# Shaping a nanobody against a DUF551 domain-containing protein

The starting design is a 116-residue nanobody that sits against a DUF551 domain-containing protein from Bacteroidales, using its CDR loops and part of its framework. Nothing here was measured: every structure and outcome is a computed prediction.

Target sequence: MKKNIREAIKEHLYANAFATDPNNPGFVDRFFEHTKAAEWGADWRINSVWHDVKELPENNTWFLAQIGNDCFDTFTMRVESDRWKQWCKGMNIIRWSYIKDLLPNMED

Starting nanobody: EVQLVESGGGLVQPGRSLTLSCAASGFSVSYGNAGWYRQAPGKQRELVAAIAQRHTGYADSVKGRFTISRDNAKNSIYLQMNSLRPEDTALYYCAADDPDRGADYWGQGTQVTVSS

The predicted pose of the binder on its target:
């Protein structure tokens, strides 16, 4: 099981940032600022993948929809504005995310 | 060849029940979304019932009266319509998504008329 995101950031920064510039007079302040930037980036990534129902998904792309508070389902559909509105109302979709944006990093 | 064929429509008295069937050929209904839509004369087509992978949803006007279901073995979608009202009179369409082709398909429609 992975550590929480804050601990993982600290371990990464200790392994990389401190080893490269021990004589920097702002060393402690820079470590703190790097930690804050990393935490901001992690929060941004988690929060940015979810879309309000006012946004239309791309046609024929798989997305995960939240149905009410604790239910989820997967969808792929041809999306037109009126069809999307009716589906969100009928299914009680409150927000959605592309499944591709929920996957682990795909680059190498 | 891809085809959706609706059946089960007809003329019924208020308060009665009907079951609409939608048989698919040329693609599987098991993994995509499907729904029943209706269009009354002079009105826009509206979603009546929807089925996704695990969940169903309904228009407010039919909640508690209509039930959508899917039979994967028969490659078919159904709409059980109970306690029918004159305002349910419409041409009913089945629609289903084919994720493998990125397409959606529509049937020709089956007429439901609810009248005394």
């Amino acid at each position: 099981m992975k550590k929480n995101i804050r601990e993982a950031i600290k371990e990464h920064l200790y392994a990389n940032a401190f080893a490269t510039d021990p004589n920097n007079p702002g060393f402690v302040d820079r470590f703190f600022e790097h930690t804050k930037a990393a935490e901001w980036g992690a929060d941004w990534r988690i929060n940015s993948v979810w879309h309000d129902v006012k946004e239309l998904p791309e046609n024929n792309t798989w997305f995960l929809a939240q149905i009410g508070n604790d239910c989820f389902d997967t969808f792929t559909m041809r999306v037109e504005s009126d069809r999307w509105k009716q589906w969100c109302k009928g299914m009680n979709i409150i927000r959605w995310s592309y499944i591709k944006d929920l996957l682990p990093n795909m680059e190498d | 060849e891809v085809q959706l064929v609706e059946s089960g429509g007809g003329l019924v008295q208020p308060g009665r029940s009907l079951t609409l069937s939608c048989a698919a050929s040329g693609f599987s209904v098991s993994y995509g979304n499907a729904g029943w839509y209706r269009q009354a004369p002079g009105k826009q087509r509206e979603l009546v019932a929807a089925i996704a992978q695990r969940h169903t949803g309904y228009a407010d006007s039919v909640k508690g009266r209509f039930t959508i279901s899917r039979d994967n073995a028969k490659n078919s979608i159904y709409l059980q319509m109970n306690s029918l009202r004159p305002e349910d009179t419409a041409l009913y369409y089945c629609a289903a998504d084919d994720p493998d082709r990125g397409a959606d398909y529509w049937g020709q429609g089956t007429q439901v008329t609810v009248s005394s």

Numbering is sequential along each chain, with no antibody scheme, and residues are the binder's unless marked as the target's. CDR2 lies along a target strand, where Gln53, Arg54 and His55 hydrogen-bond to target Asp73. Asn33, Tyr37, Leu47 and Ala50 gather around target Trp87 on a helix. In CDR3, Asp97 and Asp104 face the positive charges of target Arg78 and Arg83.

Each mutant is made from, and compared with, the best design so far, called the template.

## Mutant 1

Any predicted binding penalty from Ala52 to Gly, His55 to Arg and Arg101 to Tyr?

Result: Yes, a large one. In the template, Ala52 rests on target Phe75, His55 lies against target Ile67, Cys71 and Asp73, and Arg101 has no lasting partner. The mutant cannot be placed reliably on the target, so the cause stays open.

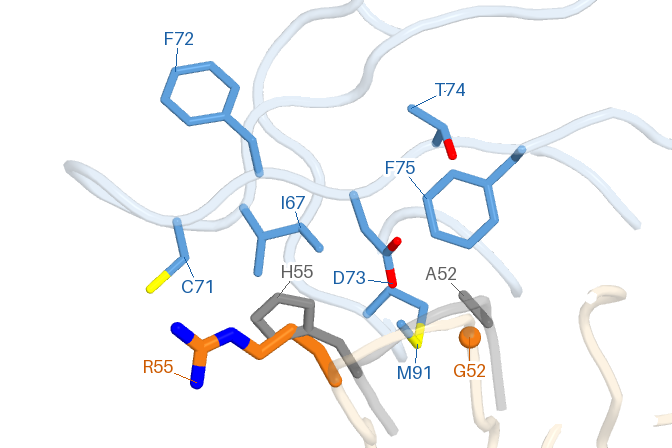
His55 to Arg and Ala52 to Gly near target Ile67, Asp73 and Phe75, with old side chains gray, new ones orange and target residues blue. In every panel, a dashed line is a polar contact in that particular model; only those that persist from model to model count as bonds in the text.

## Mutant 2

How would His55 to Arg and Arg101 to Tyr change the interaction with the target?

Result: They are predicted to weaken it greatly. Keeping Ala52 does not restore a dependable binding position. Arginine may give up the histidine side chain's hydrogen bond to target Asp73, but the contacts do not explain so large a loss.

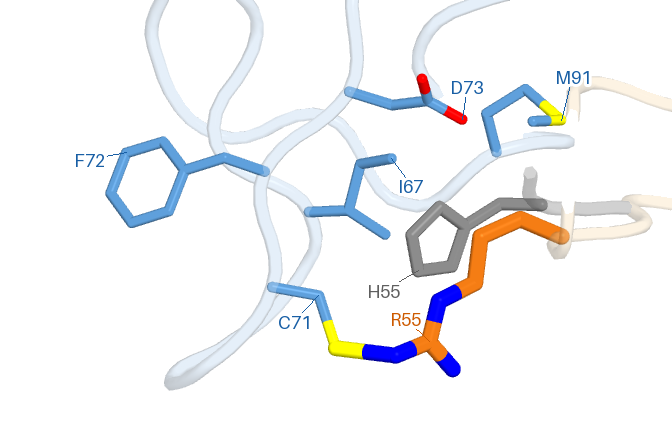
His55 to Arg beside target Ile67, Cys71 and Asp73.

## Mutant 3

Are Tyr31 to Asn, Ala52 to Gly and Gln53 to Asn likely to hurt the interaction?

Result: Yes, they are expected to hurt it. Asn53 adds a hydrogen bond to target Thr74, and position 31 still only grazes target Trp62. However, Gly52 barely reaches target Phe75, and Tyr37 loses its hydrogen bond to target Trp87. The Ala52 methyl group may help seat this surface.

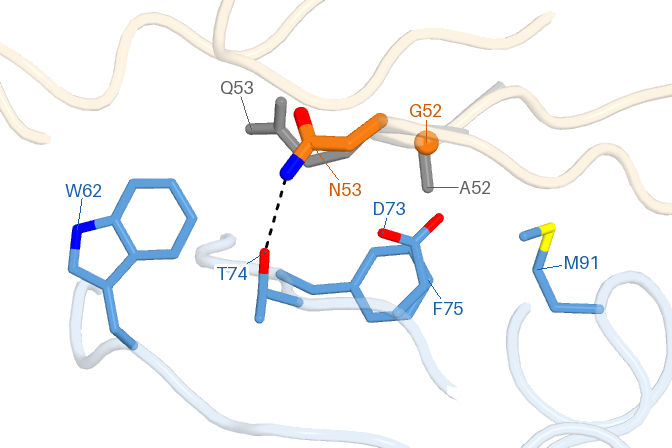
Gln53 to Asn and Ala52 to Gly near target Asp73, Thr74 and Phe75.

## Mutant 4

What do Tyr31 to Pro, Ile51 to Val and Asp97 to Ala mean for target engagement?

Result: Probably no change in modelled engagement, so the template stays. Ala97 gives up contact with target Met77 and the salt bridge to target Arg83, while Asp104 loses its bridge to target Arg78. New packing may compensate: Pro31, Asn33 and Ala52 settle against target Trp62, Phe75 and Asp73, respectively. Position 51 remains peripheral.

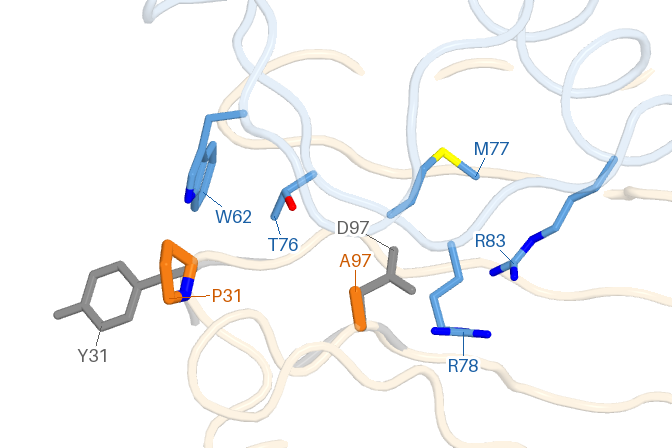
Asp97 to Ala and Tyr31 to Pro near target Trp62, Met77 and Arg83.

## Mutant 5

Would Arg54 to Gln, Thr56 to Ile and Gly57 to Ser disrupt binding?

Result: Yes, predicted binding is severely disrupted, and no convincing complex forms. In the template, Arg54 holds target Asp73 through a backbone hydrogen bond, while Thr56 and Gly57 just brush target Met91. Glycine may permit a backbone shape that CDR2 needs, though its role is not isolated.

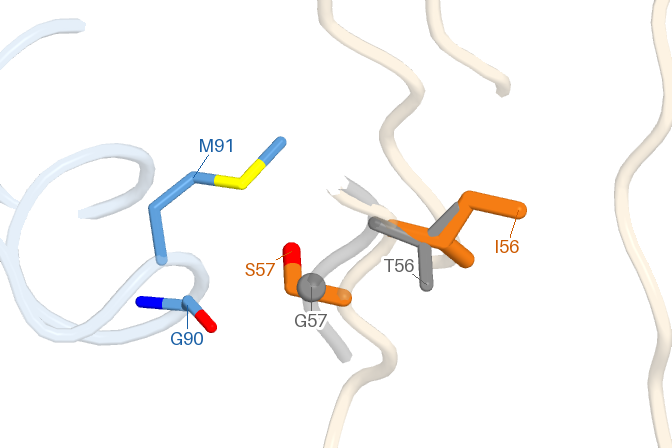
Gly57 to Ser and Thr56 to Ile beside target Gly90 and Met91.

## Mutant 6

Any binding penalty from Asn33 to Asp, Tyr58 to Arg and Asp97 to Glu?

Result: Yes, a heavy computed penalty, with no reliable placement. The template's Asn33 lies against target Trp87, Tyr58 pairs backbones with target Gly90, and Asp97 bridges to target Arg83. Burying a charge beside the tryptophan could be costly, as could lengthening the acid at 97.

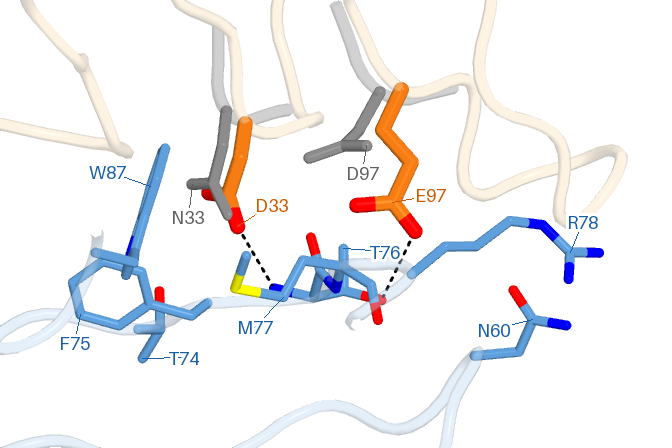
Asn33 to Asp and Asp97 to Glu near target Thr76, Met77 and Trp87.

## Mutant 7

How would Ala34 to Lys and Asp104 to Ser change the interaction?

Result: They would weaken it in the model, leaving the binding position uncertain. Serine cannot reproduce the salt bridges from Asp104 to target Arg78 and Arg83, and offers little packing in exchange. Ala34 hardly meets target Trp87, so lysine might instead disturb the nanobody's own fold.

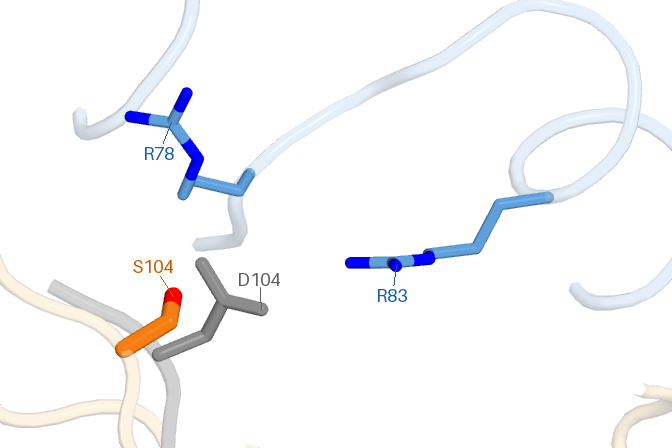
Asp104 to Ser beside target Arg78 and Arg83.

## Mutant 8

Is the interaction likely to suffer from Ala34 to Val, Gln53 to Asn and Arg54 to Ile?

Result: No, the predicted interaction stays about the same, and the template is kept. Positions 53 and 54 retain their backbone hydrogen bonds to target Asp73, which may explain why different side chains fit. Val34 remains marginal. Elsewhere, Arg45 gains a hydrogen bond to target Gln86, while Ala50 slips off target Met91.

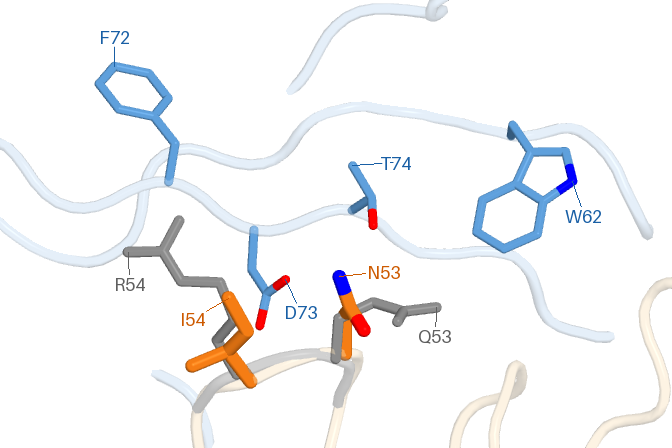
Gln53 to Asn and Arg54 to Ile near target Trp62, Asp73 and Thr74.

## Mutant 9

What is the predicted consequence of Arg54 to Glu and Asp97 to Leu for target engagement?

Result: Probably weaker engagement, with no clear arrangement of the partners. Glu54 would put a negative charge where arginine lay against target Asp73, inviting repulsion. Leu97 cannot form the salt bridge to target Arg83, although mutant 4 tolerates that loss.

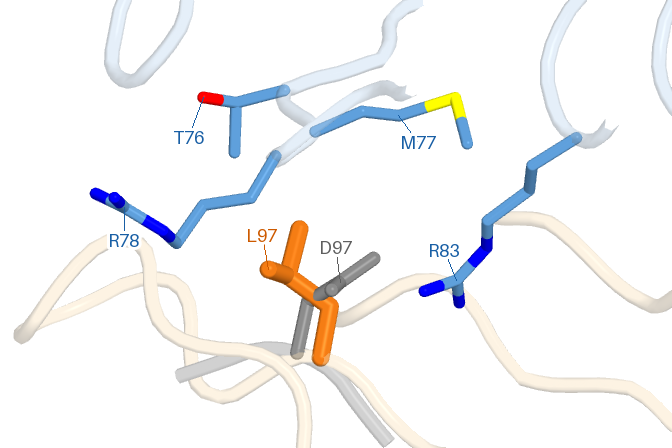
Asp97 to Leu near target Met77, Arg78 and Arg83.

## Mutant 10

Would Asn33 to Ala, His55 to Arg and Asp104 to Leu disrupt binding?

Result: No, they enhance predicted binding, and all three enter the template. Ala33 stays against target Trp87 but drops the hydrogen bond to target Thr76. Arg55 keeps histidine's packing and backbone bond at target Asp73. Leu104 trades salt bridges for packing against target Arg78 and Arg83, and Asp97 gains a hydrogen bond to the backbone of target Arg78.

Arginine has a hydrocarbon stem, which may be why leucine suits this patch. Arg55 also appears in mutants 1 and 2, so its companions seem to matter.

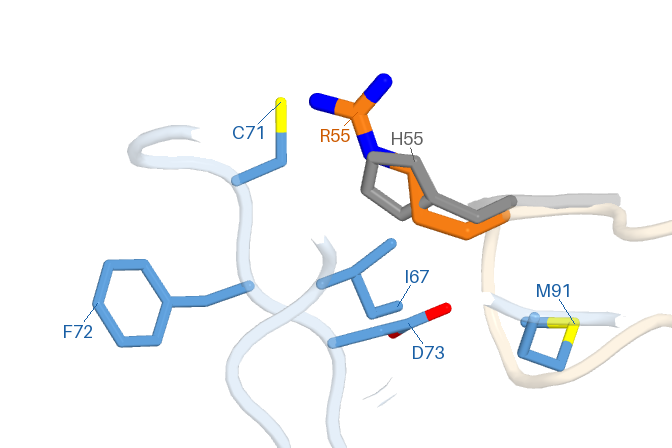
His55 to Arg with target Ile67, Cys71, Phe72 and Asp73.

## Mutant 11

Any binding penalty from Arg54 to Tyr, Thr56 to Phe and Tyr58 to Gly?

Result: Yes, a penalty is predicted. Tyr54 keeps the backbone bond to target Asp73, and Phe56 finds new partners in target Leu64 and Phe72. But position 58 switches its backbone pairing from target Gly90 to target Asp70, and Leu47 loses its hydrogen bond to target Gln86. The new contacts may draw the binder away from the helix.

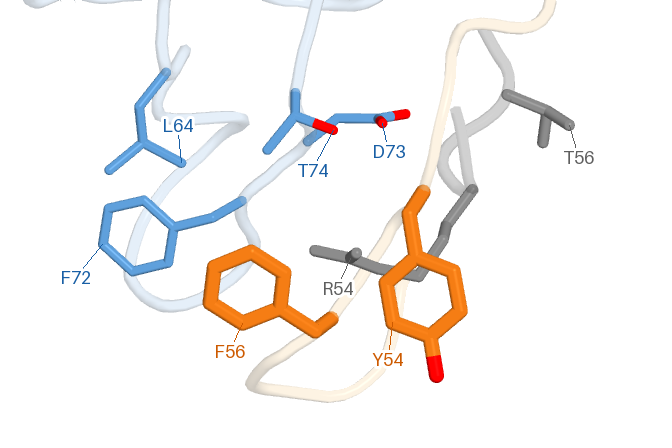
Thr56 to Phe and Arg54 to Tyr near target Leu64, Phe72 and Asp73, with the old binder laid onto the new pose.

## Mutant 12

How would Gly102 to Thr and Leu104 to Gly change the interaction?

Result: They would sharply weaken the modelled interaction, and no trustworthy complex emerges. Glycine at 104 removes the side chain resting on target Arg78 and Arg83. Branched threonine may also restrict the loop where Gly102 makes a backbone hydrogen bond to target Asn60.

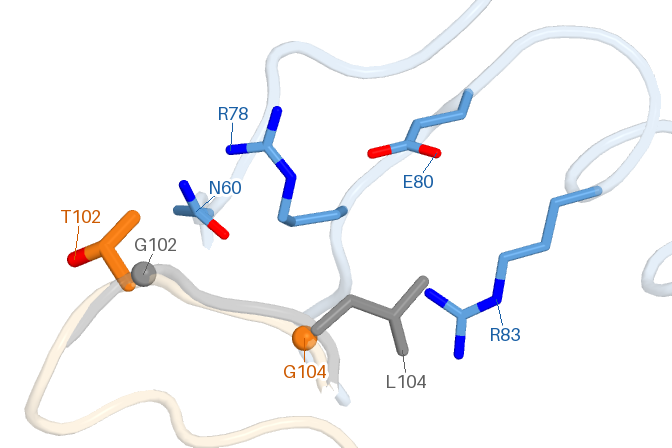
Gly102 to Thr and Leu104 to Gly near target Asn60, Arg78 and Arg83, with the mutant laid onto the template's pose.

## Mutant 13

Are Gly57 to Pro and Asp97 to Gly likely to hurt the interaction?

Result: Yes, the prediction is that they hurt it badly, with no settled binding position. Gly97 lacks the side chain that engages target Met77, Arg78 and Arg83. Proline would stiffen CDR2 where Gly57 skims target Gly90 and Met91. Either could contribute.

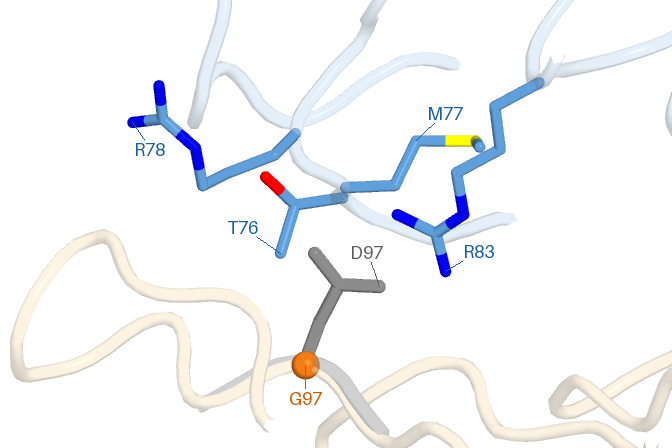
Asp97 to Gly near target Met77, Arg78 and Arg83, with the mutant laid onto the template's pose.

## Mutant 14

What follows for target engagement from Tyr31 to Gly and Arg54 to Ile?

Result: Engagement is predicted to be stronger, and both mutations join the template. Position 31 still only grazes target Trp62, and Ile54 makes the same backbone hydrogen bond to target Asp73 as arginine. The contacts do not explain the gain.

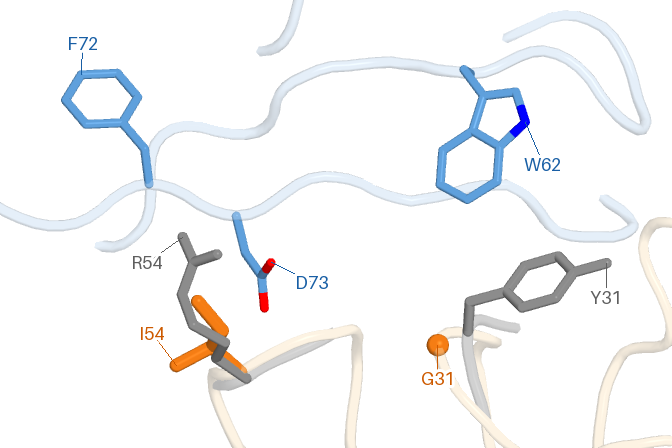
Arg54 to Ile and Tyr31 to Gly near target Trp62, Phe72 and Asp73.

## Mutant 15

Would Arg55 to Ile, Asp97 to Ser and Leu104 to Ile disrupt binding?

Result: Yes, computed binding is strongly disrupted, and the mutant's placement is unresolved. Isoleucine branches close to the backbone and may fit poorly where Arg55 stretches over target Ile67, Cys71 and Asp73, or where Leu104 meets the target's arginines. Ser97 also forfeits the salt bridge to target Arg83.

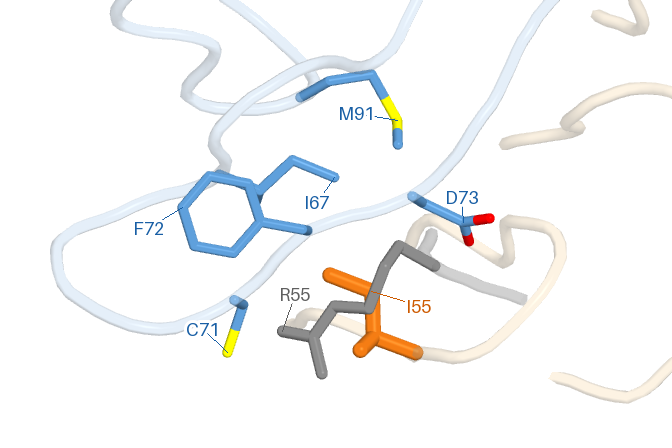
Arg55 to Ile beside target Ile67, Cys71 and Asp73.

## Mutant 16

Any binding penalty from Ala50 to Gly and Gly57 to Asp?

Result: Yes, a large one is expected, and no dependable complex appears. Gly50 removes the methyl group tucked against target Trp87 and Met91, while Asp57 brings charge near that same methionine. Serine, proline and aspartate at 57 all accompany large losses, suggesting a need for glycine, though none is tested alone.

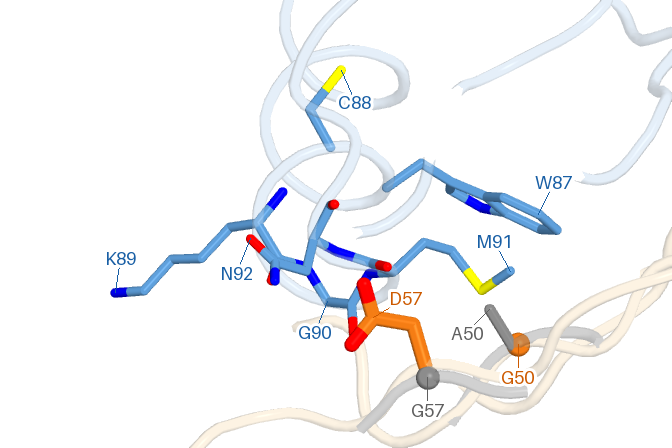
Ala50 to Gly and Gly57 to Asp near target Trp87, Gly90 and Met91, with the mutant laid onto the template's pose.

## Mutant 17

How would Gly32 to Ala, Arg101 to Tyr and Ala103 to Pro change the interaction?

Result: They are predicted to strengthen it, and all three are kept. Where Arg101 has no lasting partner, Tyr101 nestles against target Asn60, Thr61, Trp62 and Thr76. Gly102 moves its backbone hydrogen bond from target Asn60 to target Arg78, which Leu104 releases. Ala32 makes no steady contact, and Pro103 only brushes target Arg78.

The aromatic packing plausibly helps, yet Tyr101 is also present in mutants 1 and 2. It may need Pro103 to shape the loop, or other mutations to seat the binder.

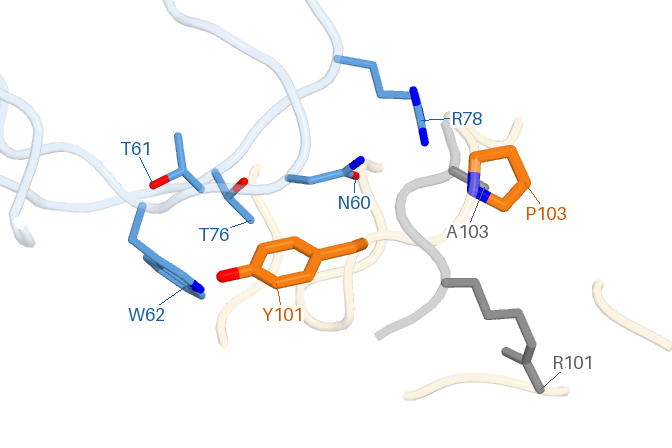
Arg101 to Tyr and Ala103 to Pro near target Asn60, Trp62, Thr76 and Arg78, with the old binder laid onto the new pose.

## What this target wants

Mutant 17 is the best design overall. It differs from the start by carrying Gly31, Ala32, Ala33, Ile54, Arg55, Tyr101, Pro103 and Leu104. Its predicted binding is far better than the starting design's, although confidence in the modelled interface is moderate.

Final nanobody: EVQLVESGGGLVQPGRSLTLSCAASGFSVSGAAAGWYRQAPGKQRELVAAIAQIRTGYADSVKGRFTISRDNAKNSIYLQMNSLRPEDTALYYCAADDPDYGPLYWGQGTQVTVSS

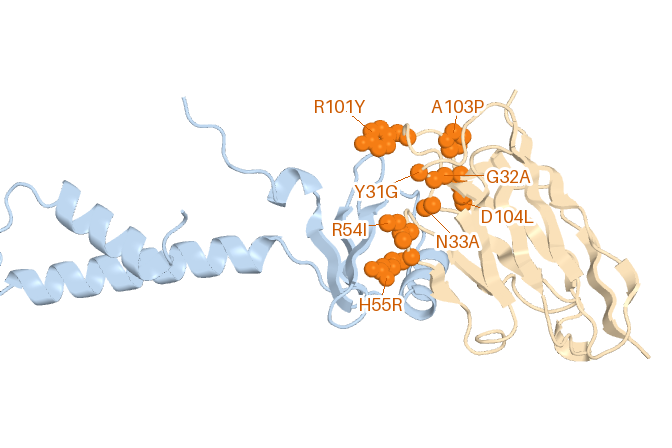
The whole final complex, with the target pale blue, the binder pale orange and side chains that differ from the start as orange spheres.

The predictions favor compact nonpolar side chains against target Phe75, Trp87 and Met91: alanines at 33, 50 and 52, supported by framework Tyr37 and Leu47. Positions 53 to 55 hold target Asp73 through backbone hydrogen bonds, with some freedom of side chain at 53 and 54, and histidine or arginine providing packing at 55. Gly57 and Tyr58 are best kept beside target Gly90.

In CDR3, they favor an aromatic ring at 101 against the target's Trp62 loop, given suitable neighbors, with Asp97 and Leu104 meeting target Arg83 through charge and packing. They disfavor combinations that trim 50, 52, 58 or 104 to glycine, replace Gly57 or Gly102, or place an acid at 33 or 54. Because the mutations come in groups, these preferences are safest applied together.